# A minibinder against a Chitinophagaceae four helix bundle protein

The starting design is a 65-residue minibinder that rests its third and fourth helices against a helical face of its target, a four helix bundle protein from Chitinophagaceae. Every structure and effect described here comes from computational prediction, not measurement.

Target sequence: MFLKLNHQKLDVYDASQRLVFECYKLCKSLPPEERFGMISQVRRAALSIHLNISEGASRKSQTERKRYYEIARGSIVELDASLDVANSLNYIRKEDISDLGKAIIRCFQILSGLMR

Starting binder sequence: MTDLSPEEIGKKFIEIVAEDPEEAFEIFEEVLAQVNSLKEILGYVLKHGNKEAMELFFDVLLDVN

Here is the predicted structure of the unmutated complex.
Amino acid sequence: MFLKLNHQKLDVYDASQRLVFECYKLCKSLPPEERFGMISQVRRAALSIHLNISEGASRKSQTERKRYYEIARGSIVELDASLDVANSLNYIRKEDISDLGKAIIRCFQILSGLMR
Amino acid sequence: MTDLSPEEIGKKFIEIVAEDPEEAFEIFEEVLAQVNSLKEILGYVLKHGNKEAMELFFDVLLDVN
Repeated sequence: MFLKLNHQKLDVYDASQRLVFECYKLCKSLPPEERFGMISQVRRAALSIHLNISEGASRKSQTERKRYYEIARGSIVELDASLDVANSLNYIRKEDISDLGKAIIRCFQILSGLMR
Repeated sequence: MTDLSPEEIGKKFIEIVAEDPEEAFEIFEEVLAQVNSLKEILGYVLKHGNKEAMELFFDVLLDVN
């Protein structure tokens, strides 16, 4: 199933680029006082997701790929938790970030499939 | 400046970041405020830039109106 596996690696890479863009849009809606707080955390998580997905996609070893993909998936969980906090603080509403939510789910699902 | 393709803008950003990150920030804060292709430029920087370039580009985007 080489084509299917290679297709999923390209899909997750593209999804991670979309996720970074959606995180940028989220940060524009956060208050400026969060610049070194939540904005910094979201920025770090978004780049960690993309960089670890890119690194995993370049590895030939399945063990090495899984290691990088696990780190990326953990960063997605951190990002999602930050959204819960942002919502609790009334910075966002869930309906206003549906595209970000779709990007999160897409990345998480593809990564989980690639790790099995 | 606005006559450059998104790829040319992204390439120039990466090149200037490598030489002088403060200059890149100042130039591209103005440049990116004047273009409609931010998603395409971001895609280029994510594809071709190193971590420093990606981080700085994100910071520039946050400062653009």

The binder's Leu42, Leu46, Met54, Phe58, Leu61 and Leu62 cover a largely hydrophobic strip that includes the target's Val20, Phe21, Tyr24, Cys27, His50 and Leu51. Alongside it, binder Asp59 forms salt bridges with target Arg35 and Arg43. Each mutant is built on the best design so far, called the baseline, and compared with it.

## Along the binder's third and fourth helices

What is K39E likely to do to binding? It is predicted to enhance it. On helix 3, binder Lys39 lies against target Phe21 but holds its positive charge near target Arg18. Glutamate keeps the Phe21 contact, settles against Arg18 and forms a salt bridge with it. Turning repulsion into attraction probably explains the gain, and K39E joins the baseline.

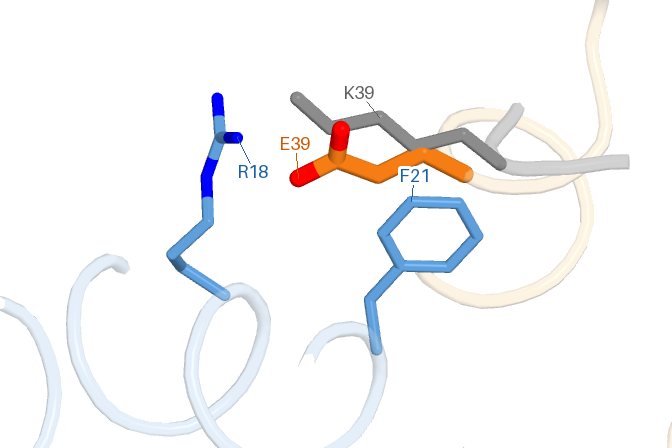
K39E beside target Arg18 and Phe21, with the old side chain in gray, the new one in orange and target residues in blue. In every panel, a dashed line is a polar contact in that particular model; the text counts only contacts that most of the models share.

How is the effect of K51A on binding best characterised? The prediction is strongly unfavorable. Binder Lys51, on helix 4, leans on target Leu51, while alanine makes no lasting contact with the target. Lysine has a long hydrocarbon stem beneath its charge, and this may supply packing that a methyl group cannot. The baseline keeps Lys51.

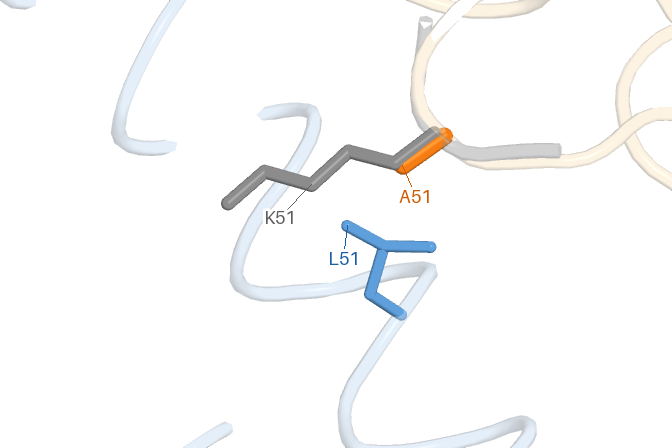
K51A shown with target Leu51.

Is the L61A mutant a gain, a loss or neutral for binding? It is a large predicted loss. Binder Leu61, on helix 4, rests on target Tyr24. Alanine still touches that tyrosine and adds a backbone hydrogen bond to it, and binder Leu38 and Leu62 now reach it too. Binder Glu39, however, stops packing against target Arg18. These mixed changes do not readily explain so large a drop. The baseline stands.

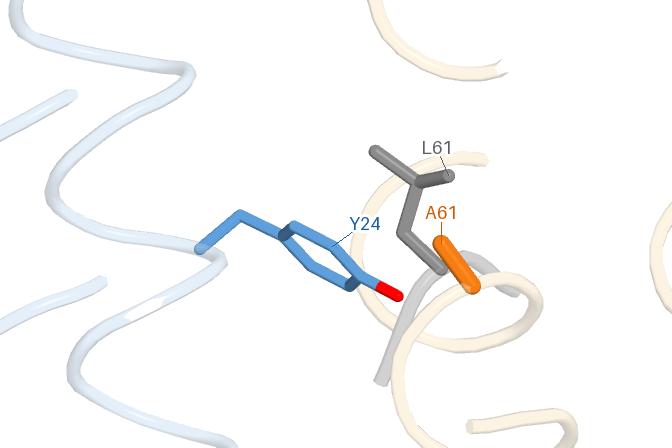
L61A shown with target Tyr24.

Suppose T2A+L42F+G43K is introduced: what happens to binding? It is expected to improve. On helix 3, binder Phe42 covers target Val20 and Phe21 as leucine does, but with a broader, aromatic surface. Binder Gly43 only grazes target Gln17, whereas lysine lies against it and makes a backbone hydrogen bond. Binder position 2, in a loop, has no lasting contact either way. Fuller packing along helix 3 is a plausible cause, though no single substitution can take the credit. All three enter the baseline.

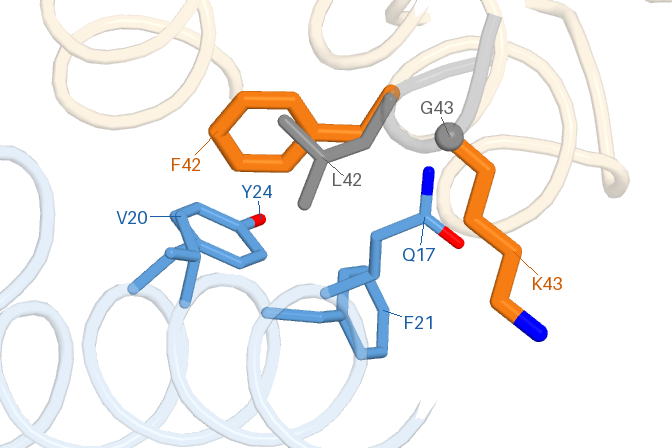
L42F+G43K shown with target Gln17, Val20, Phe21 and Tyr24.

## The end of helix 4

Is binding up, down or flat after L62V? It is computed to be about flat. Binder Leu62 touches target Cys27 and Lys28, with a backbone hydrogen bond to the latter. The shorter valine gives up the packing against Lys28 but keeps the rest, and binder Asp59 gains packing against target Arg43. A smaller aliphatic side chain seems adequate, but with no clear benefit, Leu62 stays.

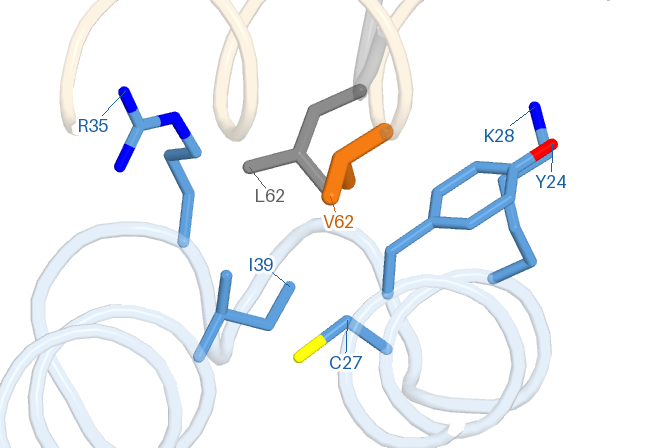
L62V shown with target Tyr24, Cys27, Lys28, Arg35 and Ile39.

Would L61A, made on the current baseline, compromise the binder's hold? That is unlikely, as the hold is now predicted to tighten. Once again alanine keeps leucine's contact with target Tyr24 and adds a backbone hydrogen bond, binder Leu38 and Leu62 reach the tyrosine, and binder Glu39 loses its packing against target Arg18. This time binder Phe42 also meets Tyr24.

Perhaps trimming position 61 pays only when a larger neighbor can complete the pocket around that ring. This is an inference, since the two baselines differ by three substitutions. L61A is carried forward.

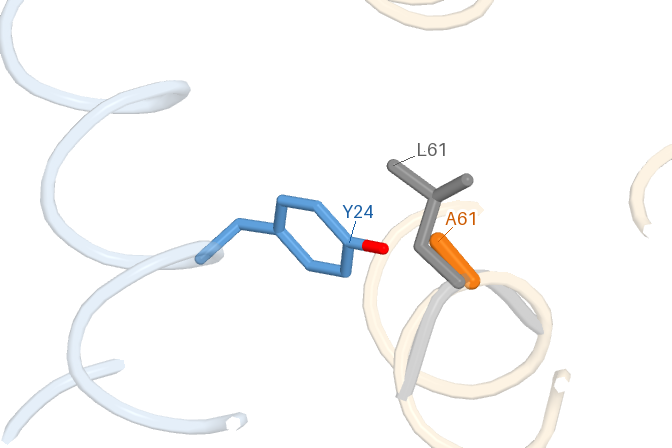
L61A beside target Tyr24.

What is D63E likely to do to binding? Next to nothing is predicted. Binder Asp63 has no stable partner on the target, and the longer glutamate only brushes target Arg35, apparently too lightly for the opposite charges to matter. Asp63 remains.

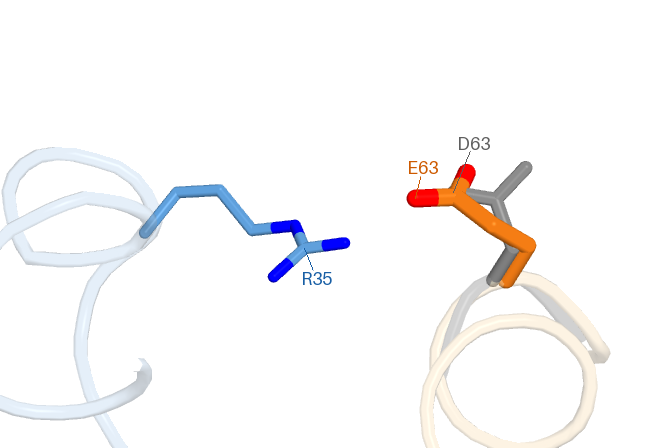
D63E shown with target Arg35.

## Around the rim of the interface

How is the effect of K51A on binding best characterised on this baseline? It is again predicted to be strongly unfavorable. With binder Lys51 no longer there to lean on target Leu51, the binder cannot be placed reliably, so there are no new contacts to interpret. Two large losses on different baselines suggest that this side chain matters more than its modest contact implies. Lys51 stays.

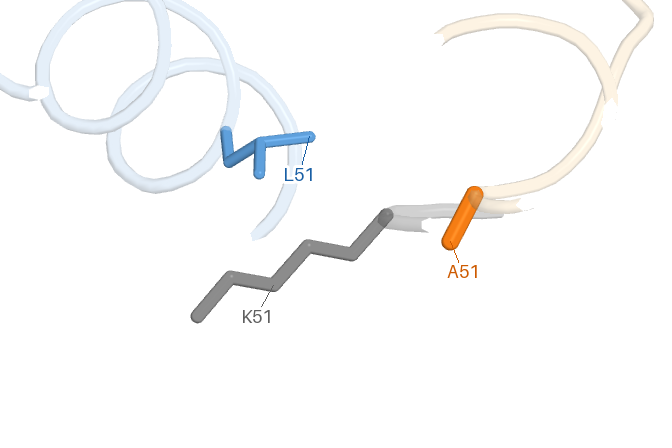
K51A beside target Leu51.

Is the F42L+K43R+L62F mutant a gain, a loss or neutral for binding? It is a large computed loss. Binder Leu42 keeps target Val20 and Phe21 but lacks phenylalanine's contact with Tyr24. The binder's new Arg43 retains lysine's contacts with target Gln17, adding a hydrogen bond to it and a salt bridge to target Asp14. Binder Phe62 touches target Tyr24 but loses Cys27 and Lys28.

Elsewhere, binder Met54, Phe58 and Ala61 lose packing against target His50, Cys27 and Tyr24 respectively, while binder Glu39 and Phe58 gain it against target Arg18 and Leu47. Disturbed packing seems to outweigh the new polar bonds, though this mutant alone cannot show which substitution is responsible. None is kept.

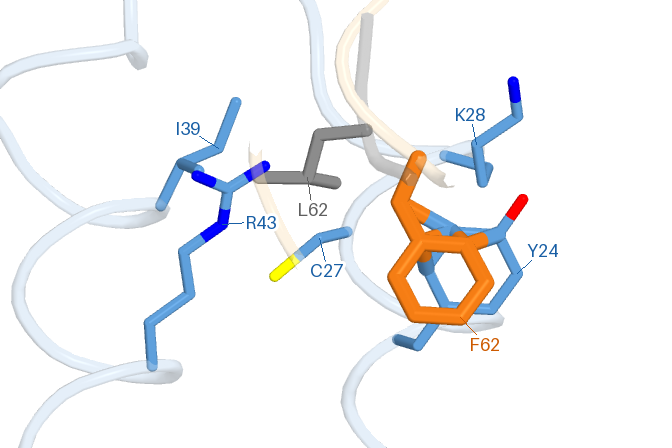
The L62F substitution shown with target Tyr24, Cys27, Lys28, Ile39 and Arg43.

Suppose S37N is introduced: what happens to binding? Little change is expected. Binder position 37 sits in the loop before helix 3, where neither serine nor asparagine stays in touch with the target, so the exchange presumably leaves the interface alone. The baseline keeps Ser37.

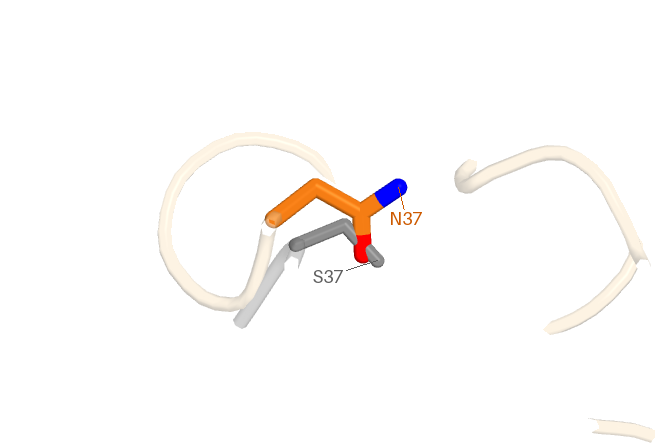
S37N, with no target residue near enough to be drawn.

Is binding up, down or flat after E52Q? The prediction is roughly flat. Although binder Glu52 sits next to Lys51 on helix 4, neither it nor glutamine makes a persistent target contact. Its negative charge appears dispensable, but removing it brings no advantage, and Glu52 remains.

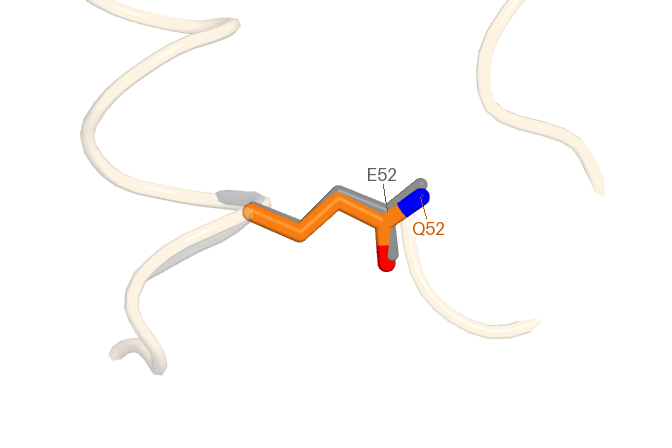
E52Q, with no target residue close enough to appear.

## The hydrophobic strip and its neighbors

Would L46M compromise the binder's hold? Yes, the hold is predicted to weaken. Binder Leu46, on helix 3, nestles among target Gln17, Val20 and His50, with a backbone hydrogen bond to His50. Methionine keeps all of these, so the contacts do not explain the loss. Its flexible, unbranched chain may fill the space less snugly. Leu46 stays.

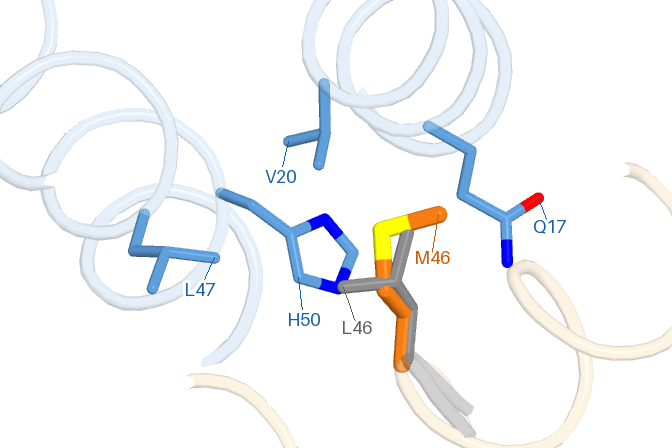
L46M shown with target Gln17, Val20, Leu47 and His50.

What is K43R alone likely to do to binding? It is predicted to leave it about the same. Like binder Lys43, arginine lies against target Gln17 with a backbone hydrogen bond, and it adds another hydrogen bond there and a salt bridge to target Asp14. Such bonds compete with water, which may be why they bring no clear gain. The baseline keeps Lys43.

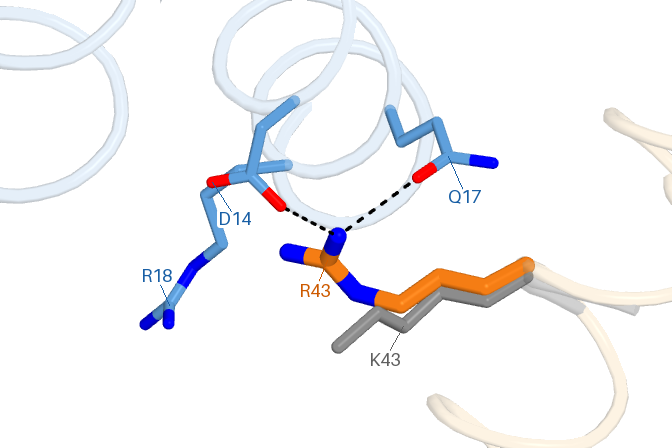
K43R shown with target Asp14, Gln17 and Arg18.

How is the effect of F58E on binding best characterised? The computed effect is strongly unfavorable. Binder Phe58, on helix 4, sits among target Val20, Tyr24, Cys27 and Arg43. With glutamate there, no trustworthy arrangement of the complex emerges. Replacing a large ring with a charge in this mostly nonpolar hollow probably costs more than the nearby arginine could repay. Phe58 stays.

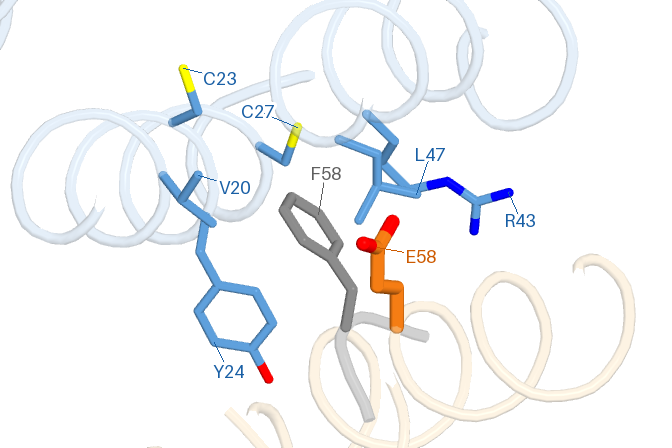
F58E shown with target Val20, Cys23, Tyr24, Cys27, Arg43 and Leu47.

Is L62F alone a gain, a loss or neutral for binding? It is a large predicted loss. Binder Leu62 fits against target Tyr24, Cys27 and Lys28, whereas with phenylalanine the binder shifts and the ring meets target Phe21, Lys25 and Lys28. Binder Leu38 and Phe42 leave target Tyr24, and binder Leu46 loses its backbone hydrogen bond to target His50.

Since valine is tolerated, the ring is probably too bulky for this spot. L62F may therefore account for much of the loss with F42L+K43R+L62F as well. Leu62 is retained.

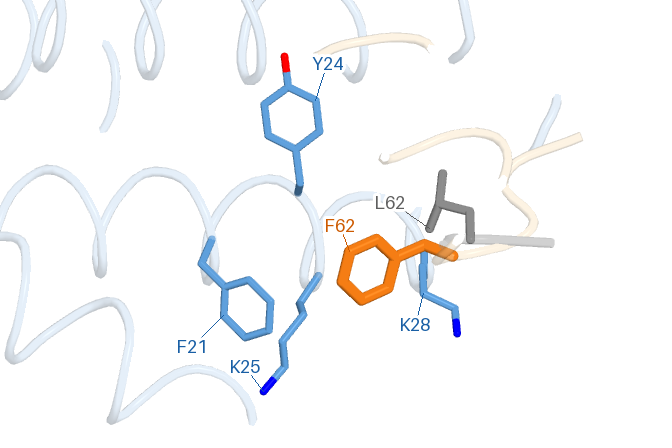
L62F, with the old binder laid onto the new pose, shown with target Phe21, Tyr24, Lys25 and Lys28.

Suppose E39L+K47E+A61Y is introduced: what happens to binding? It is expected to weaken sharply. The binder has no reliable placement, so only the old contacts offer clues. E39L removes the charge that pairs with target Arg18, K47E reverses a helix 3 charge that only skims target Tyr13 and Gln17, and A61Y puts a large ring where alanine fits against target Tyr24. A lost salt bridge and crowding are both plausible, but the effects cannot be separated. The baseline is unchanged.

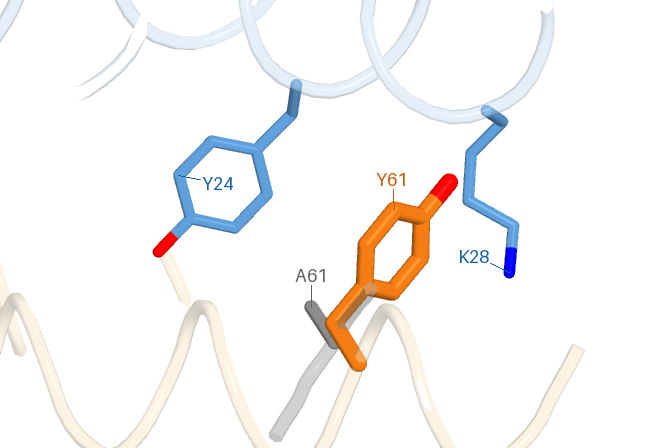
The A61Y substitution shown with target Tyr24 and Lys28.

## The interface as a whole

The best design carries T2A+K39E+L42F+G43K+L61A. Its interface is modelled with confidence, and its predicted binding is far better than that of the starting design.

Final binder sequence: MADLSPEEIGKKFIEIVAEDPEEAFEIFEEVLAQVNSLEEIFKYVLKHGNKEAMELFFDVALDVN

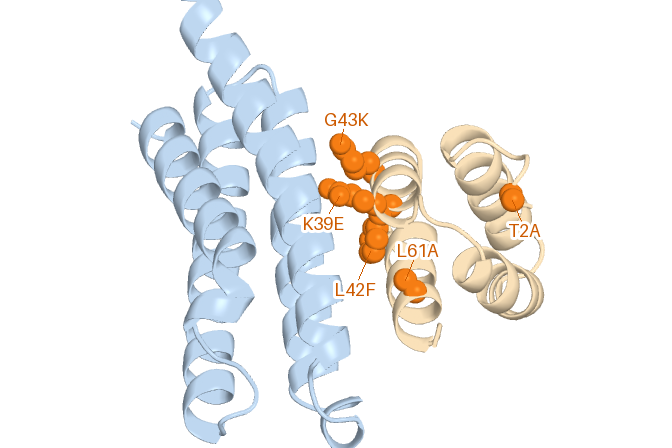
The whole final complex, with the target in pale blue, the binder in pale orange and side chains that differ from the start as orange spheres.

What does this target want from a binder? The predictions favor a closely fitted hydrophobic center: phenylalanine at binder position 58, leucine at 46, and leucine or valine at 62. They favor surrounding target Tyr24 with binder Leu38, Phe42, Phe58, Ala61 and Leu62, although alanine at 61 helps only in the design that already carries T2A+L42F+G43K.

Around that center, they favor glutamate at binder position 39 facing target Arg18, and lysine at 51 against target Leu51. Lysine and arginine serve about equally at binder position 43, beside target Gln17. Binder Met54 adds packing and Asp59 pairs with target Arg35 and Arg43, though no substitution tests either. Conservative changes at binder positions 37, 52 and 63 make little difference.

The predictions argue against lysine at binder position 39, methionine at 46, alanine at 51, glutamate at 58 and a bulky ring at 62.